# Editing an antibody Fv against a McjB C-terminal domain protein

The starting design was an antibody Fv set against a mostly loop-built surface of a microcin J25-processing protein McjB C-terminal domain-containing protein from Hyphomicrobiales. All structures and outcomes here were computed, not measured, and real binding may differ.

Target: MQEFLEALAEIKAEFSAEPPMTDDELVEFATEFRDDLLGGQESKLMCAAVCWPLASYLRFCGVECKCVESDLGSVNHVWIKLADGRALDPNADQFNSEAKRWPAVYLGRRVELHI

Starting design: VH: QVQLQQSGAELARPGASVKLSCKASGYTFTEYAMSWVKQRTGQGLEWIGENYPGYSTTYHNEKFRGKATLTADKSSSTAYVQLSSLTSEDSAVYFCARFSDDYYFDYWGQGTLVTVSA VL: DVLMTQTPLSLPVSLGDQASISCRSSQSLLTDFGKNLLEWYLQKPGQSPKLLIYKASKRASGVPDRFSGSGSGTDFTLKISRVEAEDLGVYYCFQNSELPDTFGGGTKLEIK

Folding the sequences together gives this model.
């Protein structure tokens, strides 16, 4: 965790005149954050536990975002809405099935998980 | 009131470029994607792509890669599409449309006619 | 790309008639959570398109209840129970479940 905070401060200083993080940097950071938090366990049922602290750290680095909950019928799903309205979802793979595989961290336009 | 006010008609020669604008008002410009839609005379609608002004991120229909460049100016709340290397196939009405949180186009500009003639 | 096929291309009606428009997608628009990512837009002459139906069957705000959408997966239908003059124009189905977003070819609703 301490190494992540130091890396975030370094990134923030380097990119202060532009968006604090690029899309690739957001995905990379969110991946490292969720993996450290989950400790190698699957992300199933952990979406709020990952998203709340992740959103807090992203806001510390100047990334405007908030946690949002979607009602998927059988389950509620927590994900992070970026200021531009896109989804950053560090738990998308919890919905993996034989028919459809999600990335561990999804960044992009909102999809069926976020509607 | 949400409004999308598009720039006026363009008459251009083959090989030229034009830049169309869509000025947004009545909402926080950076919070929504802006899409562009092409409609050739007497024909249907074709999605060009969308731009996310808050991150300057664009998702393109690959058919329009290299033809259409989507940008935005946050300070003026204005979205742009630049059409390059114009041909007669580019003669069309171009709409901007806002992509809502519920993932449909809830507001549209009035359209800008582009005419490309030799 | 997801191909959206509309039929008929032209639908002549008399005012007060029922109208039915079909849209077929080349792949399923049904999500794993039971939602169909299919929309219907109306473009009146000289105007921009306007949303009528989203998620296959939900009416947008301000849309009269004479408009109804149905269908699932790859086959969808828009029905107008009693056509009024303000309903004339071109109807488009639209999907945004997979990039690139795509429209159907359109169905022109016109007076006989």
């Amino acid at each position: 965790m301490q190494e992540f905070l130091e890396a975030l401060a370094e990134i923030k200083a380097e990119f202060s005149a532009e968006p604090p993080m690029t899309d690739d940097e957001l995905v990379e950071f969110a991946t490292e954050f969720r993996d450290d938090l989950l400790g190698g366990q699957e992300s199933k049922l952990m979406c709020a536990a990952v998203c709340w602290p992740l959103a807090s750290y992203l806001r510390f680095c100047g990334v405007e975002c908030k946690c949002v909950e979607s009602d998927l019928g059988s389950v509620n799903h927590v994900w992070i809405k970026l200021a531009d309205g896109r989804a950053l979802d560090p738990n998308a793979d919890q919905f993996n099935s034989e028919a459809k595989r999600w990335p561990a961290v999804y960044l992009g336009r909102r999809v069926e998980l976020h509607i | 009131q949400v409004q999308l006010q598009q720039s006026g008609a363009e008459l251009a020669r083959p090989g030229a470029s034009v830049k169309l604008s869509c000025k947004a008002s009545g909402y926080t410009f950076t919070e929504y994607a802006m899409s562009w839609v092409k409609q050739r005379t007497g024909q249907g609608l074709e999605w060009i792509g969308e731009n996310y002004p808050g991150y300057s991120t664009t998702y393109h229909n690959e058919k329009f890669r290299g033809k259409a460049t989507l940008t935005a100016d946050k300070s003026s709340s204005t979205a742009y599409v630049q059409l390059s290397s114009l041909t007669s196939e580019d003669s069309a009405v171009y709409f901007c449309a806002r992509f809502s949180d519920d993932y449909y186009f809830d507001y549209w500009g009035q359209g800008t006619l582009v005419t490309v003639s030799a | 790309d997801v191909l959206m096929t509309q039929t008929p291309l032209s639908l002549p009606v008399s005012l007060g008639d029922q109208a039915s428009i079909s849209c077929r997608s080349s792949q399923s628009l049904l999500t794993d959570f039971g939602k169909n990512l299919l929309e219907w837009y109306l473009q009146k002459p000289g105007q921009s398109p306007k949303l009528l139906i989203y998620k296959a069957s939900k009416r947008a705000s301000g849309v009269p209840d004479r408009f109804s959408g149905s269908g699932s997966g790859t086959d969808f239908t828009l029905k107008i129970s009693r056509v009024e003059a303000e309903d004339l124009g071109v109807y488009y189905c639209f999907q945004n479940s997979e990039l690139p977003d795509t429209f159907g070819g359109g169905t022109k609703l016109e007076i006989k």

Numbering runs sequentially along each chain, and binder residues are marked VH or VL. CDR-H2 lay against target D84 and R86, while VH D101 in CDR-H3 paired with target K81 and R110. VH E50 and VL D101 both formed salt bridges with target R109. In CDR-L1, VL F33 rested among target L72, F95, E112 and L113.

## CDR-H2 and the surrounding loops

The first design carried VH Y52M, replacing a tyrosine that lay against target D84 and R86. It ranked worse than the start, which remained the running best. The Fv could no longer be placed reliably, suggesting that the flat ring gave support that a flexible methionine could not.

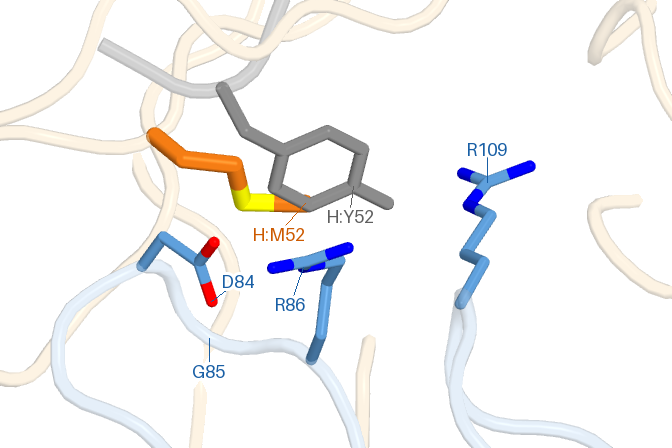
VH Y52M, with the old side chain in gray, the new one in orange, and target D84, G85, R86 and R109 in blue. These views use one predicted model apiece and draw its polar contacts as dashes; the text counts only contacts that most of the models share.

Next came VH E31S with VL D32Q. VH E31 only grazed target A83, D84 and G85. VL D32 hydrogen-bonded through its backbone to target E112, with the two negative charges close together. Predicted affinity rose, and this became the running best. The serine stayed marginal, while the glutamine kept the E112 bond and added one to the backbone of target F95. VL K35 lost its bond to the backbone of target I115. Relief of charge repulsion and the new bond were plausible causes, though neither edit was tested alone.

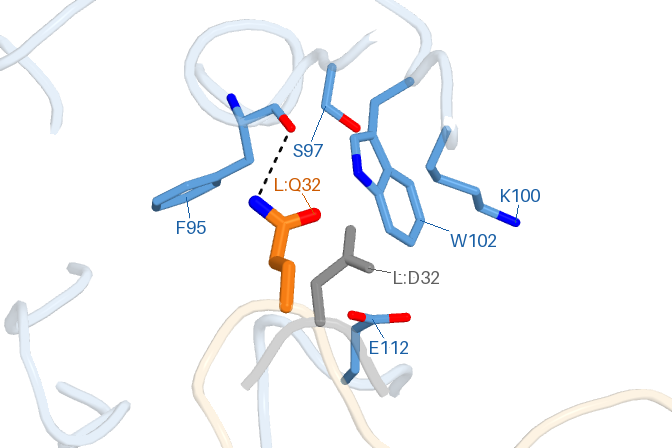
VL D32Q beside target F95, S97, K100, W102 and E112.

VL K58N changed a CDR-L2 lysine that had no lasting contact with the target. The ranking was essentially unchanged, and the edit was dropped. The asparagine made no stable contact either, so the position probably lay outside the interface.

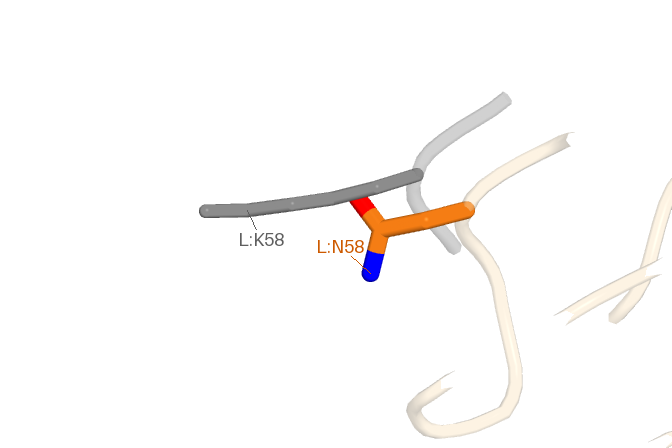
VL K58N, with no target residue near enough to draw.

VH Y55M was paired with VH Y103F. In the running best, VH Y55 touched target P19 and D84, while VH Y103 hydrogen-bonded to target R109 and leaned on R109 and I115. Predicted affinity held about level, so neither edit was kept. The methionine lay against target D84 and R86, and the phenylalanine against R110, V111 and I115, without a hydrogen bond. Elsewhere, VL F33 gained a backbone bond with target S74 and VL Q32 lost its bond to E112. Gains and losses may have cancelled.

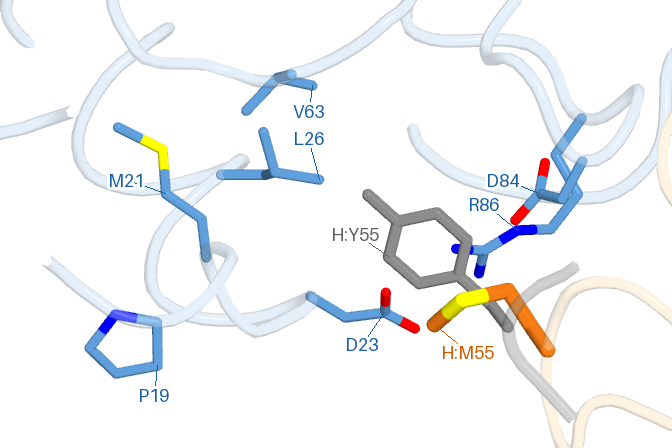
VH Y55M near target P19, D23, L26, D84 and R86.

In CDR-H1, VH S31N and VH Y32H altered residues that skimmed target A83 to G85 and target D84, respectively. This design ranked about the same and was set aside. Both replacements remained at the fringe, which probably explained the lack of effect, although VL K55 gained contact with target I115.

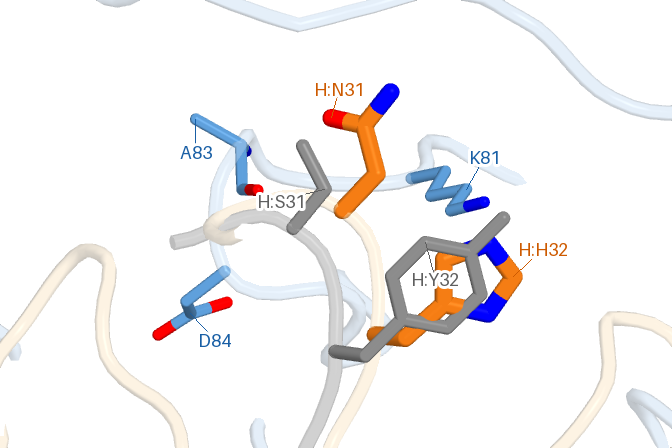
VH S31N and VH Y32H beside target K81, A83 and D84.

Another design combined VH Y55H, at the tyrosine touching target P19 and D84, with VL T31K, at a threonine against target E112. Predicted affinity hardly moved, and the running best stood. The histidine hydrogen-bonded to target D23 and R86, and the lysine touched E112 without forming a salt bridge. Meanwhile VH Y52 lost contact with target D84 and VL Q32 lost its E112 bond, possibly offsetting the gains.

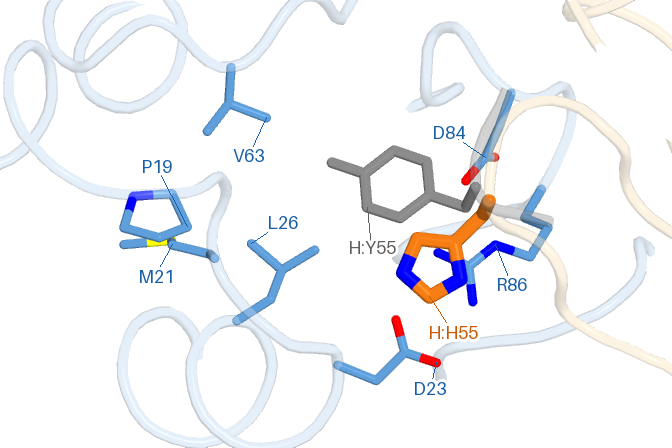
VH Y55H with target P19, D23, D84 and R86 nearby.

VH S31M and VL L37G replaced a serine that brushed target A83 to G85 and a leucine that just reached target E112. The design ranked worse and was discarded. The methionine settled against A83 with a backbone-to-backbone hydrogen bond, whereas the glycine had no stable contact. Removing the leucine may have loosened CDR-L1, but a cost from the methionine could not be excluded.

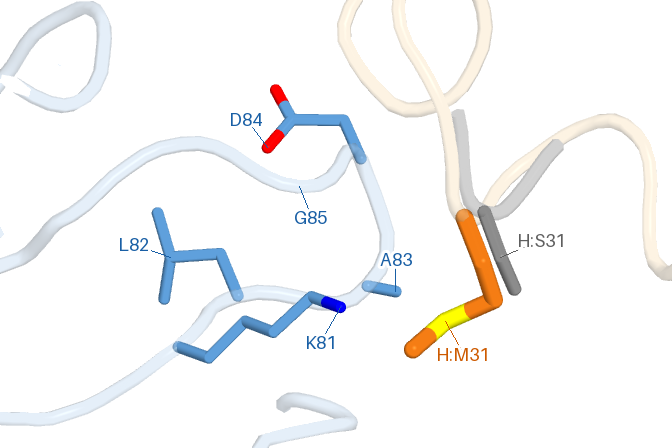
VH S31M alongside target K81 through G85.

## Around target K81, R109 and R110

VH Y52Q came with VH D101F. The tyrosine rested on target D84, R86 and R109. The aspartate formed salt bridges with target K81 and R110, plus a backbone hydrogen bond to R110. Predicted affinity fell sharply, and both edits were rejected. No dependable binding geometry emerged. Phenylalanine cannot pair with positive charges, and losing the VH Y52 ring had already been costly, so both edits may have contributed.

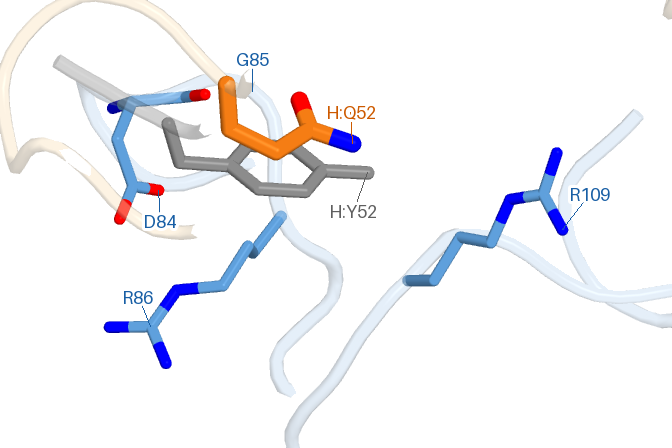
VH Y52Q next to target D84, G85, R86 and R109.

The following design joined VH F105Y, at a residue with no persistent target contact, to VL D101K, which reversed the charge of an aspartate paired with target R109. It ranked better and became the running best. Neither new side chain held a target contact, and the salt bridges from VH E50 to target R109 and from VH D101 to target R110 also disappeared. The contacts did not explain the gain, and neither edit could be credited separately.

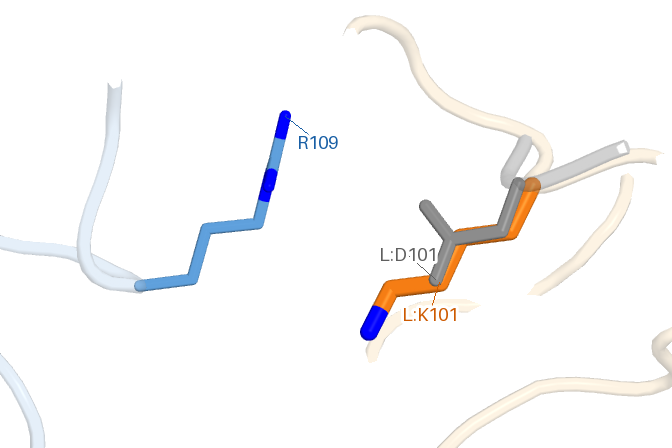
VL D101K and target R109.

## The CDR-H1 and CDR-H2 edge

VH S31P was tried with VL S97A. VH S31 by now hydrogen-bonded to the backbone of target A83, while VL S97 had no regular partner on the target. Predicted affinity stayed much the same, and the edits were left behind. The proline only skirted target K81 and A83 to G85, the alanine made no lasting contact, and VL Q32 gained a hydrogen bond to target W102. The A83 bond therefore seemed dispensable or easily compensated.

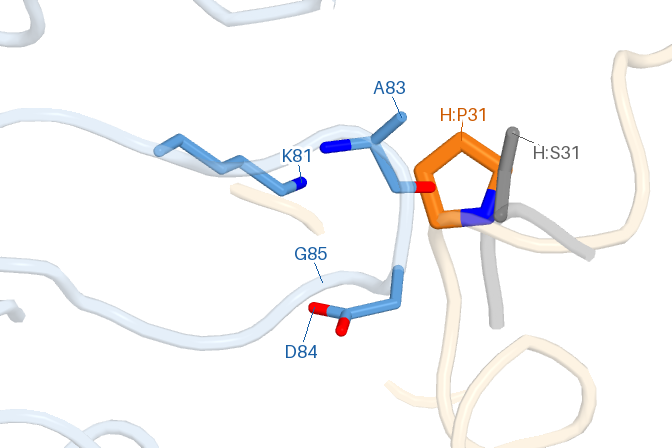
VH S31P near target K81, A83, D84 and G85.

VH S56G removed a CDR-H2 side chain that did not steadily engage the target. With this single edit predicted affinity rose, giving a new running best. The glycine had no stable contact itself, but neighbouring VH T57 now lay against target R86 and hydrogen-bonded to it. VL Q32 bonded to target W102, and VH S31 released target A83. Glycine permits backbone angles that serine disfavors, which may have let the loop settle more comfortably.

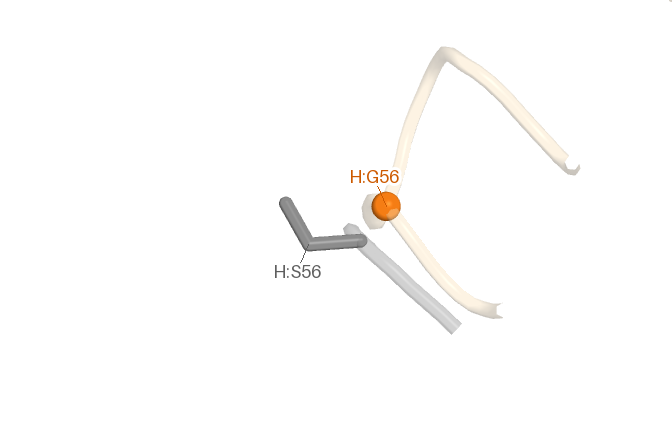
VH S56G, with no target residue within drawing range.

## Around target I115

VH Y103F was then made alone, at a tyrosine that touched target R110 and I115 and hydrogen-bonded to the R110 backbone. The design ranked worse, so the tyrosine stayed. Phenylalanine still contacted target R110, V111 and I115, but the bond was gone. Among other shifts, VL Q32 lost its bonds to target W102 and E112, while VL F33 gained contacts with S74 and V75. The hydroxyl probably mattered. In the earlier neutral pairing, VH Y55M or the different background may have masked its loss.

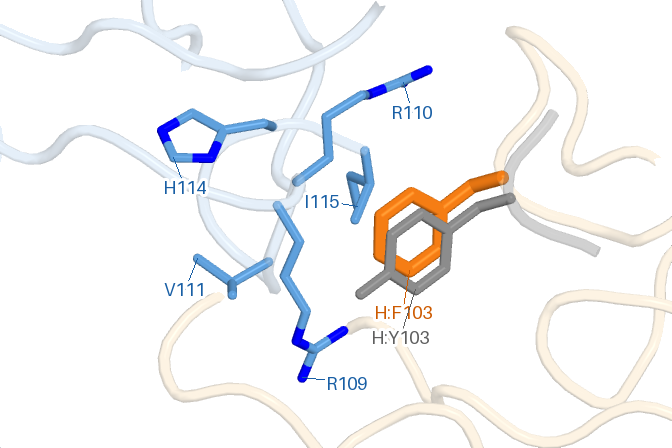
VH Y103F among target R109, R110, V111, H114 and I115.

VH Y32N and VL L37Y changed a tyrosine that grazed target D84 and a leucine that now sat against target I115. This design ranked far worse and was abandoned. The asparagine remained marginal, and the new tyrosine touched target E112 and I115. VL Q32 lost its bonds to target W102 and E112, and VH Y55 left target P19. The larger ring may have crowded CDR-L1. Both designs replacing VL L37 had fared worse, though each included another edit.

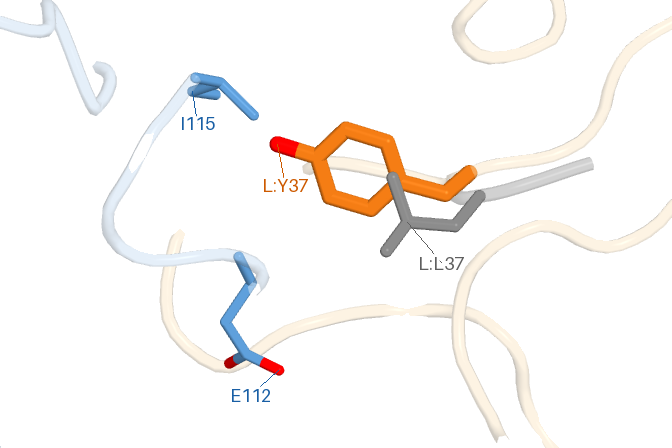
VL L37Y beside target E112 and I115.

## CDR-H2 and CDR-L3

VH Y55S was combined with VL N96P. The tyrosine lay against target P19, D84 and R86, and the asparagine only brushed target R109. Predicted affinity rose, and both edits were kept. The serine retained just the D84 contact, and the proline stayed at the margin of R109. VH D101 recovered its salt bridge with target R110, VH S31 regained its bond to A83, and VL F33 gained a backbone bond with S74, although VL Q32 lost its W102 and E112 bonds. A smaller side chain or a stiffer CDR-L3 may have reseated the Fv, but their effects were not separated.

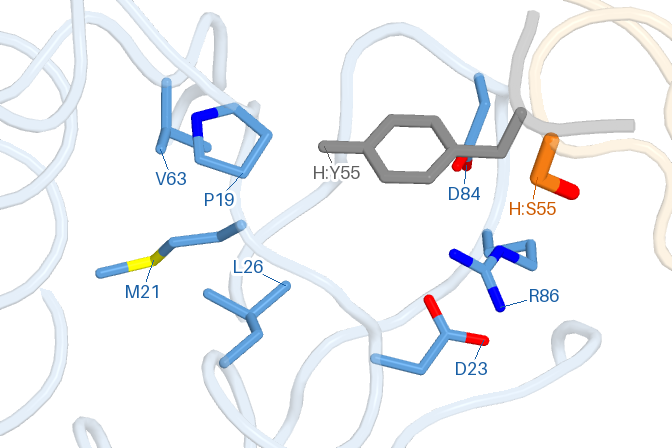
VH Y55S near target P19, D23, D84 and R86.

## The whole interface

That design was the best overall, ranking far better than the start, with a confidently predicted interface. It carried VH E31S, Y55S, S56G and F105Y, and VL D32Q, N96P and D101K.

Final design: VH: QVQLQQSGAELARPGASVKLSCKASGYTFTSYAMSWVKQRTGQGLEWIGENYPGSGTTYHNEKFRGKATLTADKSSSTAYVQLSSLTSEDSAVYFCARFSDDYYYDYWGQGTLVTVSA VL: DVLMTQTPLSLPVSLGDQASISCRSSQSLLTQFGKNLLEWYLQKPGQSPKLLIYKASKRASGVPDRFSGSGSGTDFTLKISRVEAEDLGVYYCFQPSELPKTFGGGTKLEIK

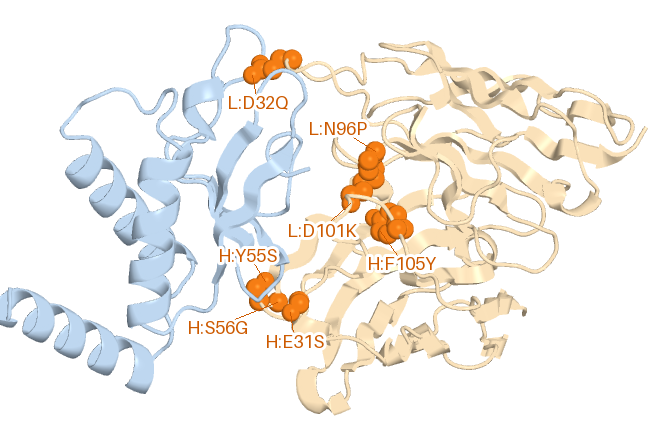
The final complex, with the target in pale blue, the binder in pale orange and side chains that differ from the start as orange spheres.

The predictions favored an aromatic ring at VH 52 against target R86 and R109, an acid at VH 101 for target K81 and R110, and a tyrosine at VH 103 bonding to the R110 backbone. On the light chain, the unedited VL F33 covered target L72, V75, F95 and L113, and VL K35 paired with target D71. Paired edits pointed to a neutral polar residue at VL 32 and a medium-sized hydrophobic one at VL 37. Glycine was favored at VH 56, whereas VH 31 and VH 55 accepted varied side chains, and the salt bridges to target R109 appeared expendable. The predictions argued against removing the VH Y52 ring or the VH Y103 hydroxyl and, less certainly, against losing the VH D101 charge, placing an acid at VL 32, or making VL 37 much smaller or larger.